A nanobody against the bacterial tRNA methyltransferase TrmO, one step at a time

The target is TrmO, the bacterial tRNA (N6-threonylcarbamoyladenosine(37)-N6)-methyltransferase, shown here perhaps as a single domain: MKPTLDSIGHITTPYQHISDCPNNIQPTDGPMCTIHINPAYNEGIKGLYKGDSILVLYWLNEAQRSCDVYGDDTNHPKGTFALRTPHRPNPIGAAIVEIEGIKTNQIFVRGLDCLNSTPLLDIKPAIYKELPSFSHITIT
The starting binder is a nanobody, numbered sequentially along the chain as shown: QVQLQESGGGLVQAGGSLRLSCAASGSISSDPLRTWYRQAPGKQREWVATMLSDGETFYASSVEGRFTLSRDNAKNTVYLQMNSLKPEDTAVYYCNLMQERDPYWGQGTQVTVSS

Here is the predicted structure of the unmutated complex.
């Protein structure tokens, strides 16, 4: 039995073509983007406030559904799941962003890297356990 | 169905000021986002400032404290007051109006800041 997903809204960004999209989110100097919540789900944003950090999940419609190995002829090959490449079996984009403003059915954030009109799948609070914090920093 | 006209660009010495205008006409909703972007030669387009429909404003860190958004709702016009201009502010400035899912762009106005 296949899992099914409902889009809970969409994201507006200034990017109309994939070539316009930045490679990564730009939380400090990136553009204002709007997360639009379908009215049926609007009560789900109760308890979110300006300044909160959220994990935003979105569907990358134009990505290839593939599973690959990159750098195959190097000393450090990496498969799809060791990377954040958009091309993956389920092209789910994921970004941690700060809420800049919140209005009825709308959450304003900066620096999302997806196409205009990208389907929104889910929003979760960003918690510190989901960040590669101290061990990553120590290694480098 | 929405048309944007920018004006107010030009040549100015460093430390000077300019005010850009973006007049909107056509079928404008009650909840548009009004945004300024800029693009210097050989660089990607850069976000400058956004005004929400209720008048709340947000600025890129590179311009905060120097640039101010304002509006005249009767004229459907937003203004970008640019003070303490630096050579790094030299770019073509574009206004944008986003309503629902539809972006609308102006033609751009050149701002040149000489040292």
């Amino acid at each position: 039995m296949k899992p099914t997903l409902d889009s809970i809204g969409h994201i507006t960004t200034p990017y109309q073509h994939i070539s316009d999209c930045p490679n990564n989110i730009q939380p400090t100097d990136g553009p204002m983007c709007t997360i639009h919540i379908n009215p049926a789900y609007n009560e789900g944003i109760k308890g979110l406030y300006k300044g909160d950090s959220i994990l935003v999940l979105y569907w990358l419609n134009e990505a290839q559904r593939s599973c690959d190995v990159y750098g195959d002829d190097t000393n450090h090959p990496k498969g799809t799941f060791a990377l954040r490449t958009p091309h993956r079996p389920n092209p789910i984009g994921a970004a941690i962003v700060e809420i800049e403003g919140i209005k009825t059915n709308q959450i304003f954030v900066r620096g999302l890297d997806c196409l205009n009109s990208t389907p929104l799948l889910d929003i979760k609070p960003a918690i510190y356990k989901e960040l590669p914090s101290f061990s990553h920093i120590t290694i480098t | 169905q929405v048309q944007l006209q920018e004006s107010g660009g030009g040549l100015v010495q460093a430390g000077g000021s300019l005010r850009l205008s973006c007049a909107a006409s056509g079928s404008i909703s009650s909840d548009p986002l009004r945004t300024w972007y800029r693009q210097a030669p050989g660089k990607q387009r850069e976000w400058v400032a956004t005004m929400l429909s209720d008048g709340e404003t947000f600025y890129a860190s590179s311009v905060e404290g120097r640039f101010t958004l304002s509006r005249d709702n009767a004229k459907n016009t937003v203004y970008l007051q640019m003070n303490s201009l630096k050579p790094e502010d030299t770019a073509v400035y574009y206004c944008n109006l986003m309503q629902e899912r539809d972006p609308y762009w102006g033609q751009g106005t050149q701002v040149t800041v000489s040292s």
Every structure and every verdict on binding below comes from computation; nothing here was measured at the bench.

Q: The starting design serves as the first reference. Would it be possible for you to tell me how binding shifts, if at all, with its L52I + M98Y + R101Q variant?
A: It is predicted to shift downward, by a large margin, so the reference stays. In the reference, L52 in CDR2 packs on the target's F108. In CDR3, M98 packs on T12, while R101 hydrogen-bonds to H10, packs on it, and reaches N116 through its backbone. The model finds no trustworthy placement for the variant. Losing the positive charge of R101 may contribute, but three mutations came together and none can be singled out.

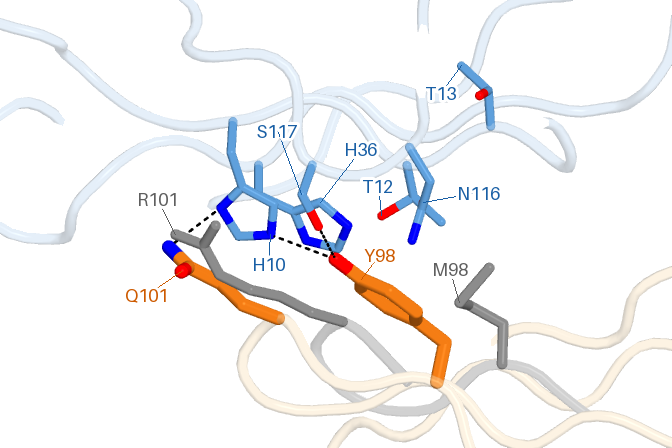
M98Y and R101Q near the target's H10, T12, T13, H36, N116 and S117, with the old side chains gray, the new ones orange and the target's residues blue. Dashes in these pictures mark polar contacts in a single prediction; the text counts only contacts that most of the models share.

Q: Which better describes the L52Q + D54Q + R101K variant: a stronger binder than the reference, or a weaker one?
A: A much weaker one, by prediction, and the reference is unchanged. D54, in CDR2, forms a salt bridge with the target's K103; glutamine carries no charge, so that pairing is probably lost. L52Q also puts a polar side chain where leucine met F108, and R101K alters the residue that engages H10. With no reliable pose to inspect, the shares of blame stay unknown.

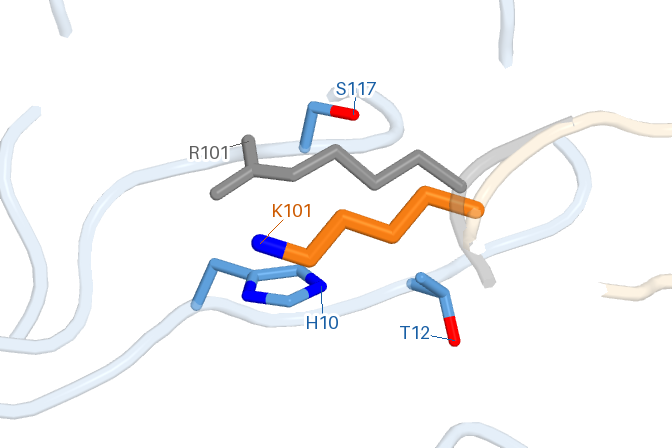
R101K laid onto the earlier design's pose, near the target's H10, T12 and S117.

Q: Assess whether L52W damages binding to the target.
A: It does; predicted binding suffers badly, and the reference holds its place. This mutation stands alone, so the loss belongs to position 52. Leucine there packs on the target's F108. Tryptophan is also hydrophobic but far larger, and the likely reading is that the site has no room for it. The model cannot settle on a pose.

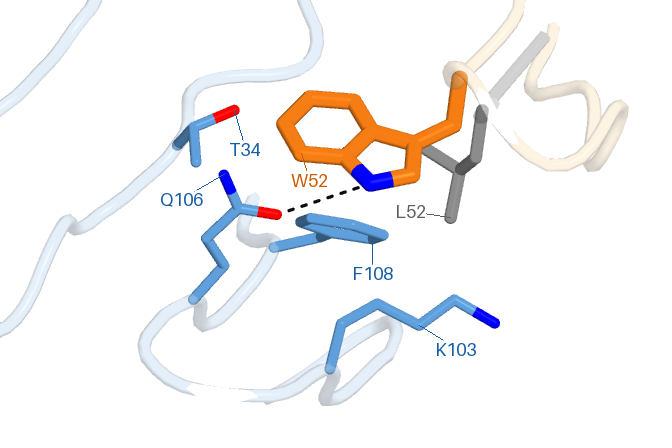
L52W near the target's T34, K103, Q106 and F108.

Q: Assess whether the L33R + L52V + F58M variant is likely to gain or lose affinity for the target.
A: Likely to lose affinity, and a lot of it, so nothing is carried forward. L33 in CDR1 and L52 in CDR2 both pack on the target's F108, and F58 in CDR2 packs on M32 and E100. All three change at once, and no dependable pose results. L33R places a charge where a greasy side chain met an aromatic ring, which probably hurts, though the trio cannot be untangled.

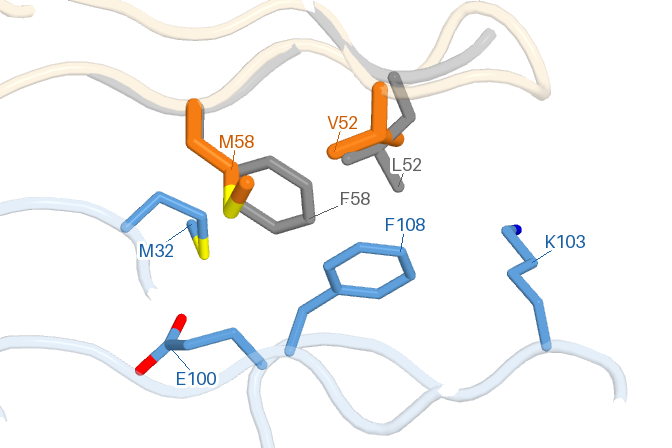
F58M and L52V laid onto the earlier design's pose, near the target's M32, E100, K103 and F108.

Q: Would it be possible for you to tell me how binding shifts, if at all, with the D31S + L33F + R101Q variant?
A: It shifts sharply downward in the predictions, and the reference remains the starting design. D31, in CDR1, makes only light contact with the target's Q106, whereas L33 packs on F108 and R101 holds H10 and N116. The variant has no credible pose. R101Q again gives up a positive charge, a plausible cost, but once more it has company.

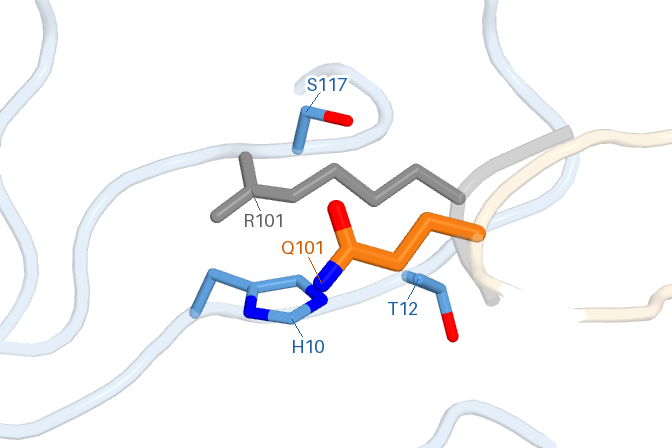
R101Q laid onto the earlier design's pose, near the target's H10, T12 and S117.

Q: Which better describes the P103G variant: a stronger binder than the reference, or a weaker one?
A: A weaker one, by prediction, so proline stays. P103 sits in CDR3 and touches the target's Q16 and N116 only lightly. Glycine has no side chain to offer them, which may be why the modelled complex is no longer settled. As a single mutation, this shows that even a lightly engaged position can matter.

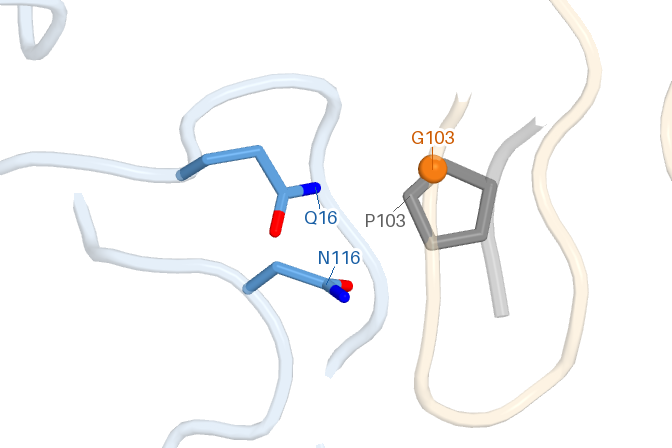
P103G near the target's Q16 and N116.

Q: Assess whether D31S + E100Q + P103H damages binding to the target.
A: It does; predicted binding suffers heavily, and the reference is kept. All three positions have only slight contact in the reference: D31 with the target's Q106, E100 in CDR3 with H10, T12 and H36, and P103 with Q16 and N116. Those contacts do not explain so large a drop, and without a sound pose the mutations cannot be told apart.

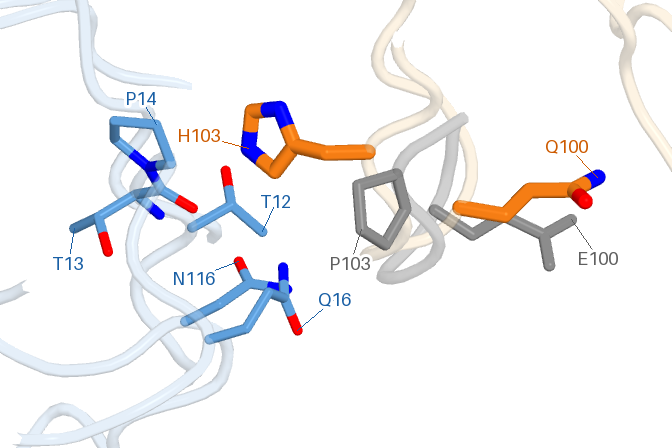
P103H and E100Q near the target's T12, T13, P14, Q16 and N116.

Q: Assess whether the D31G variant is likely to gain or lose affinity for the target.
A: Likely to gain affinity, so G31 is carried forward in a new reference. The aspartate's light contact with the target's Q106 disappears, and glycine makes no lasting contact of its own. Elsewhere, the framework residue W47 now also packs on D29. That is a small change, and the contacts do not really account for the improvement.

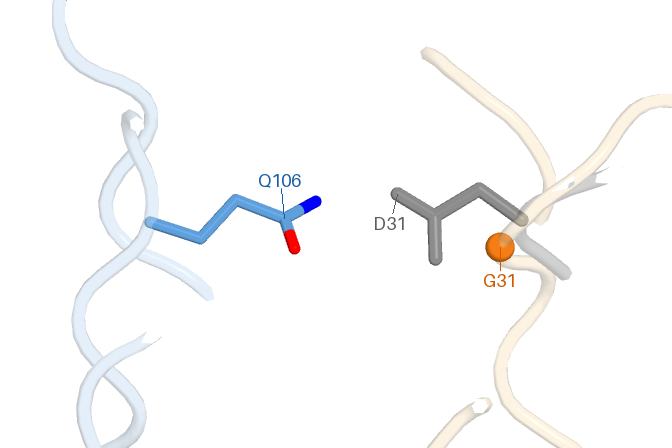
D31G near the target's Q106.

Q: Would it be possible for you to tell me how binding shifts, if at all, with the L33A + L52I + D54N variant?
A: It shifts downward, according to the model, and the G31 reference stands. The binder settles in a different pose. L33 and L52 had packed on the target's F108; now A33 only grazes S19 and D20, while I52 packs on P14, Y15 and D20. D54 had packed on K103 and formed a salt bridge with it, but N54 has no lasting contact. Losing that charge may help explain the move, though the mutations were not tested separately.

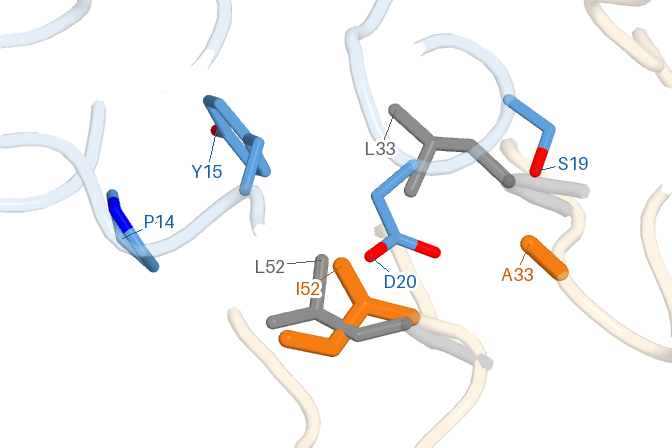
L52I and L33A near the target's P14, Y15, S19 and D20, with the old binder laid onto the new pose.

Q: Which better describes the E100Y variant: a stronger binder than the reference, or a weaker one?
A: A much weaker one, by prediction, so E100 stays. In this reference the glutamate lies lightly against the target's T12 and H36. Tyrosine swaps a charged side chain for a bulkier aromatic one, and the model loses confidence in the whole placement. Such slight starting contacts do not explain the size of the fall.

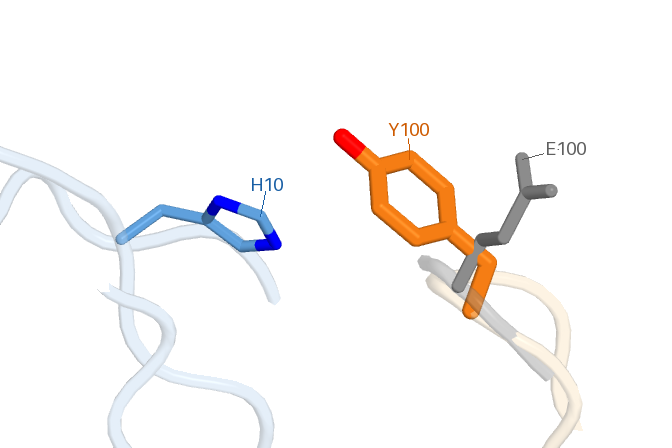
E100Y near the target's H10.

Q: Assess whether M98Q damages binding to the target.
A: It does; predicted binding suffers, and the methionine is retained. M98, in CDR3, has light contact with the target's T12, T13 and N116. Q98 packs on T12 but loses touch with the other two. Glutamine is more polar than methionine, so a hydrophobic side chain probably suits this spot better.

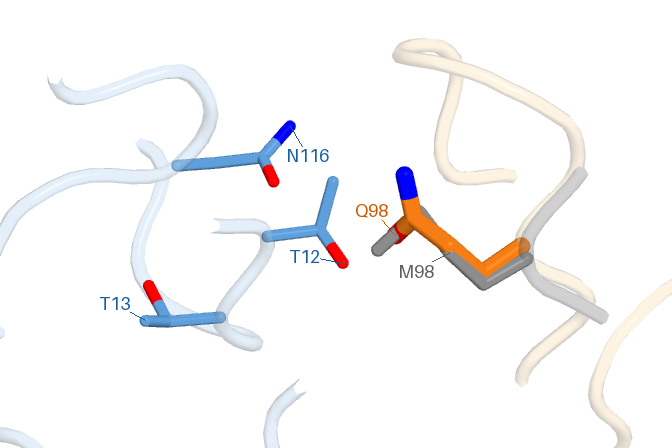
M98Q near the target's T12, T13 and N116.

Q: Assess whether the P103V variant is likely to gain or lose affinity for the target.
A: Likely to gain affinity, so V103 joins G31 in the reference. P103 had packed on the target's Q16; V103 packs on P14, Q16 and N116. Its neighbors gain too: M98 now packs on T13 and P14, and the backbone of E100 hydrogen-bonds to H10. A compact hydrophobic side chain seems to suit this place.

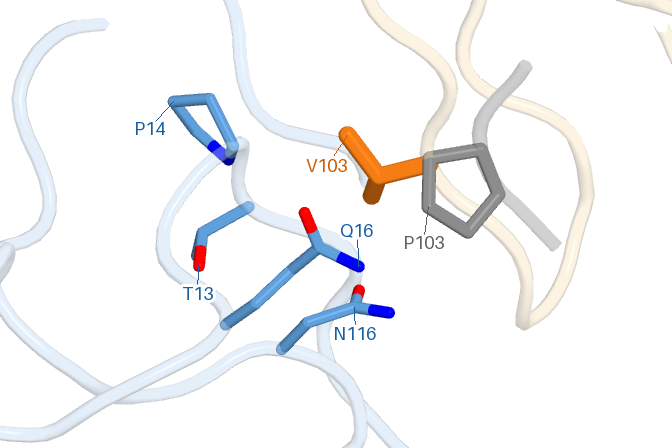
P103V near the target's T13, P14, Q16 and N116.

Q: Would it be possible for you to tell me how binding shifts, if at all, with the S29L + G31D + E100Y variant?
A: It shifts upward, by prediction, and all three mutations enter the reference alongside V103. L29, in CDR1, has no lasting contact, as was true of S29. D31 returns and hydrogen-bonds to the target's Q106. The backbone at position 100 bonded to H10 and T12 and now reaches H36 as well, while the Y100 side chain packs on H10. In exchange, R101 loses its hydrogen bond to H10 and V103 its packing on P14. E100Y failed by itself in an earlier reference, so its effect appears to depend on context.

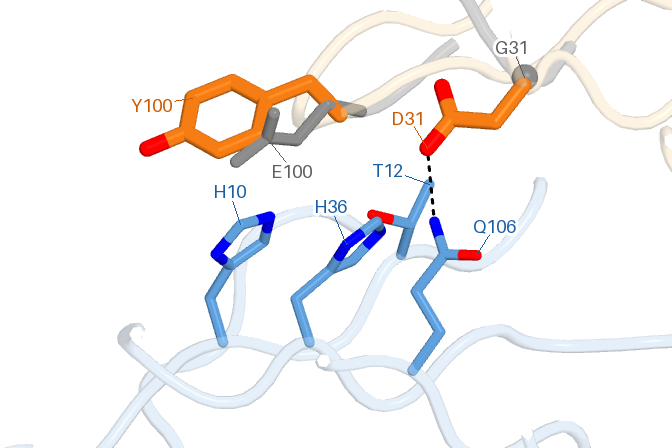
E100Y and G31D near the target's H10, T12, H36 and Q106.

Q: Which better describes the D31Y + F58L + Y100H variant: a stronger binder than the reference, or a weaker one?
A: A far weaker one, by prediction, and the reference keeps D31, F58 and Y100. Those residues supply the hydrogen bond to the target's Q106, packing on M32 and E100, and packing on H10 with backbone bonds to H10, T12 and H36. No convincing pose replaces them. D31Y and F58L each remove a feature in use, charge in one case and aromaticity in the other, but the loss cannot be divided.

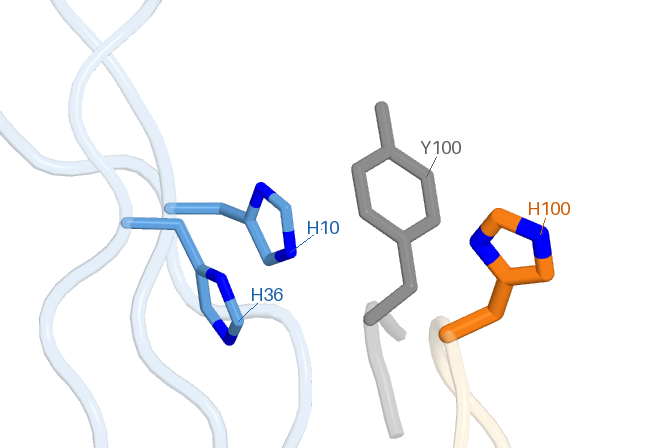
Y100H near the target's H10 and H36.

Q: Assess whether L52F damages binding to the target.
A: It does; predicted binding suffers greatly, and leucine stays. F52 still packs on the target's F108 and adds M32, yet F58 loses its packing on E100. Phenylalanine is bulkier than leucine and may crowd its neighbor. Still, the contacts alone would not suggest so steep a drop.

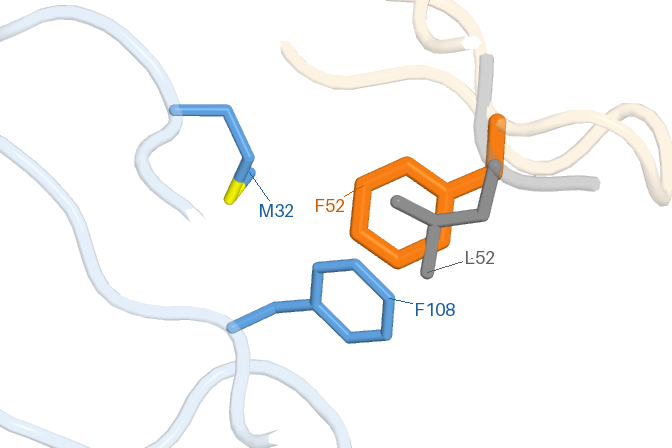
L52F near the target's M32 and F108.

Q: Assess whether the D31E + L52V + M98R variant is likely to gain or lose affinity for the target.
A: Likely to lose a great deal of affinity, so the reference does not move. D31 hydrogen-bonds to the target's Q106, L52 packs on F108, and M98 packs on T12, T13 and P14. The variant has no dependable pose. M98R puts a charge in a place held by a hydrophobic side chain, a probable handicap, but D31E and L52V may also be at fault.

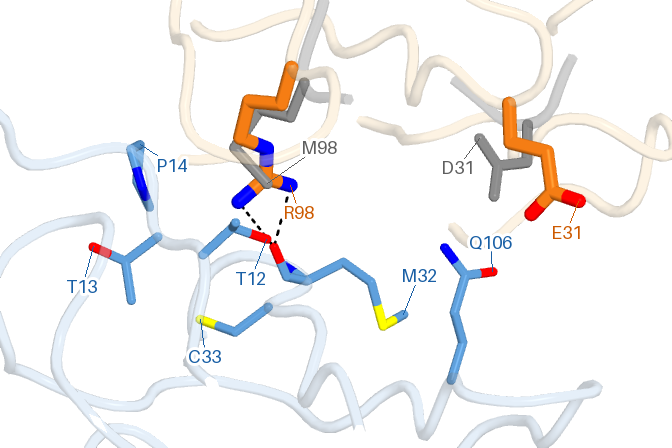
M98R and D31E near the target's T12, T13, P14, M32, C33 and Q106.

Q: Would it be possible for you to tell me how binding shifts, if at all, with the F58W variant?
A: It shifts downward in the predictions, so F58 remains. W58 keeps the target's M32 and E100 and adds G101 and F108. W47 gains M32, L52 gains K103, and the backbone of V103 bonds to Q16. Against that, Y37 loses P14, and W47 loses G30 and P31. The larger ring system may disturb the framework contacts; more contacts here do not mean a better prediction.

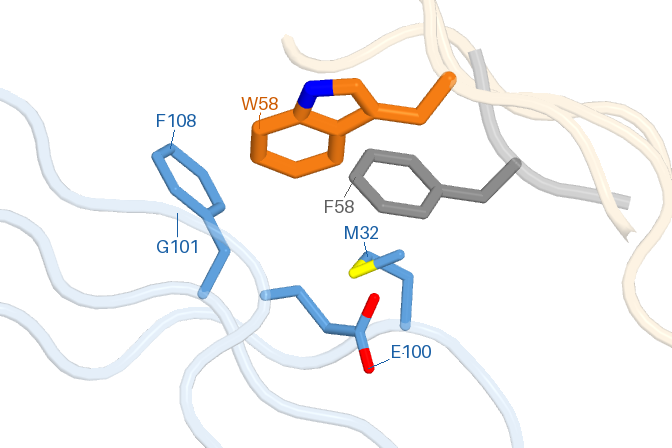
F58W near the target's M32, E100, G101 and F108.

Q: Which design is the overall best, and how does it differ from the start?
A: The reference formed by S29L + G31D + E100Y is never overtaken. Compared with the starting design it carries S29L, E100Y and P103V, since position 31 is aspartate again. It is predicted to bind far better than the start, with a confidently modelled interface.
The final binder: QVQLQESGGGLVQAGGSLRLSCAASGSILSDPLRTWYRQAPGKQREWVATMLSDGETFYASSVEGRFTLSRDNAKNTVYLQMNSLKPEDTAVYYCNLMQYRDVYWGQGTQVTVSS

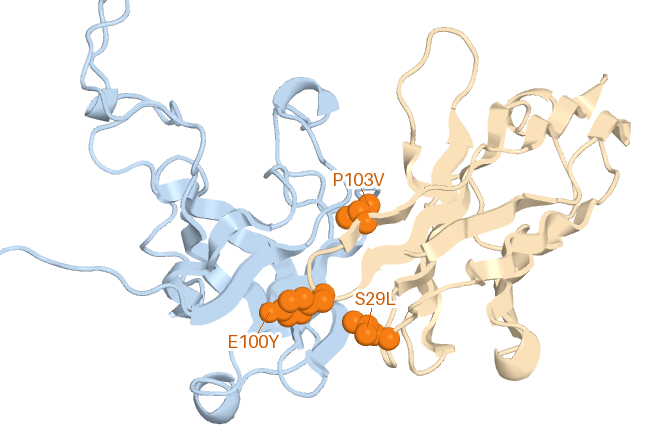
The whole final complex, with the target pale blue, the binder pale orange, and the side chains that differ from the start as orange spheres.

Q: What does this target want from a binder?
A: The predictions favor a leucine at 52 against the target's F108: the larger F and W each fail alone, and I, V and Q fail in combinations. L33 shares that surface, and its replacements also fail, though never tested alone. At 58, phenylalanine on M32 and E100 is preferred to tryptophan; M and L lose only in company. A hydrophobic, uncharged side chain looks best at 98, and a small hydrophobic one at 103, where valine beats proline and glycine does worse.

Charge matters in places. D54 pairs with K103, and R101 holds the H10 and N116 region; every variant altering either one loses, but always within a group. Positions 31 and 100 depend on context: both glycine and aspartate appear at 31 in improved designs, and Y100 helps only as part of a set. Y37, W47, T50, E56 and S61 also contact the target but were never varied, so keeping them is the cautious choice. What the predictions advise against is added bulk at 52 or 58, lost hydrophobicity at 98, and judging a mutation by its number of contacts.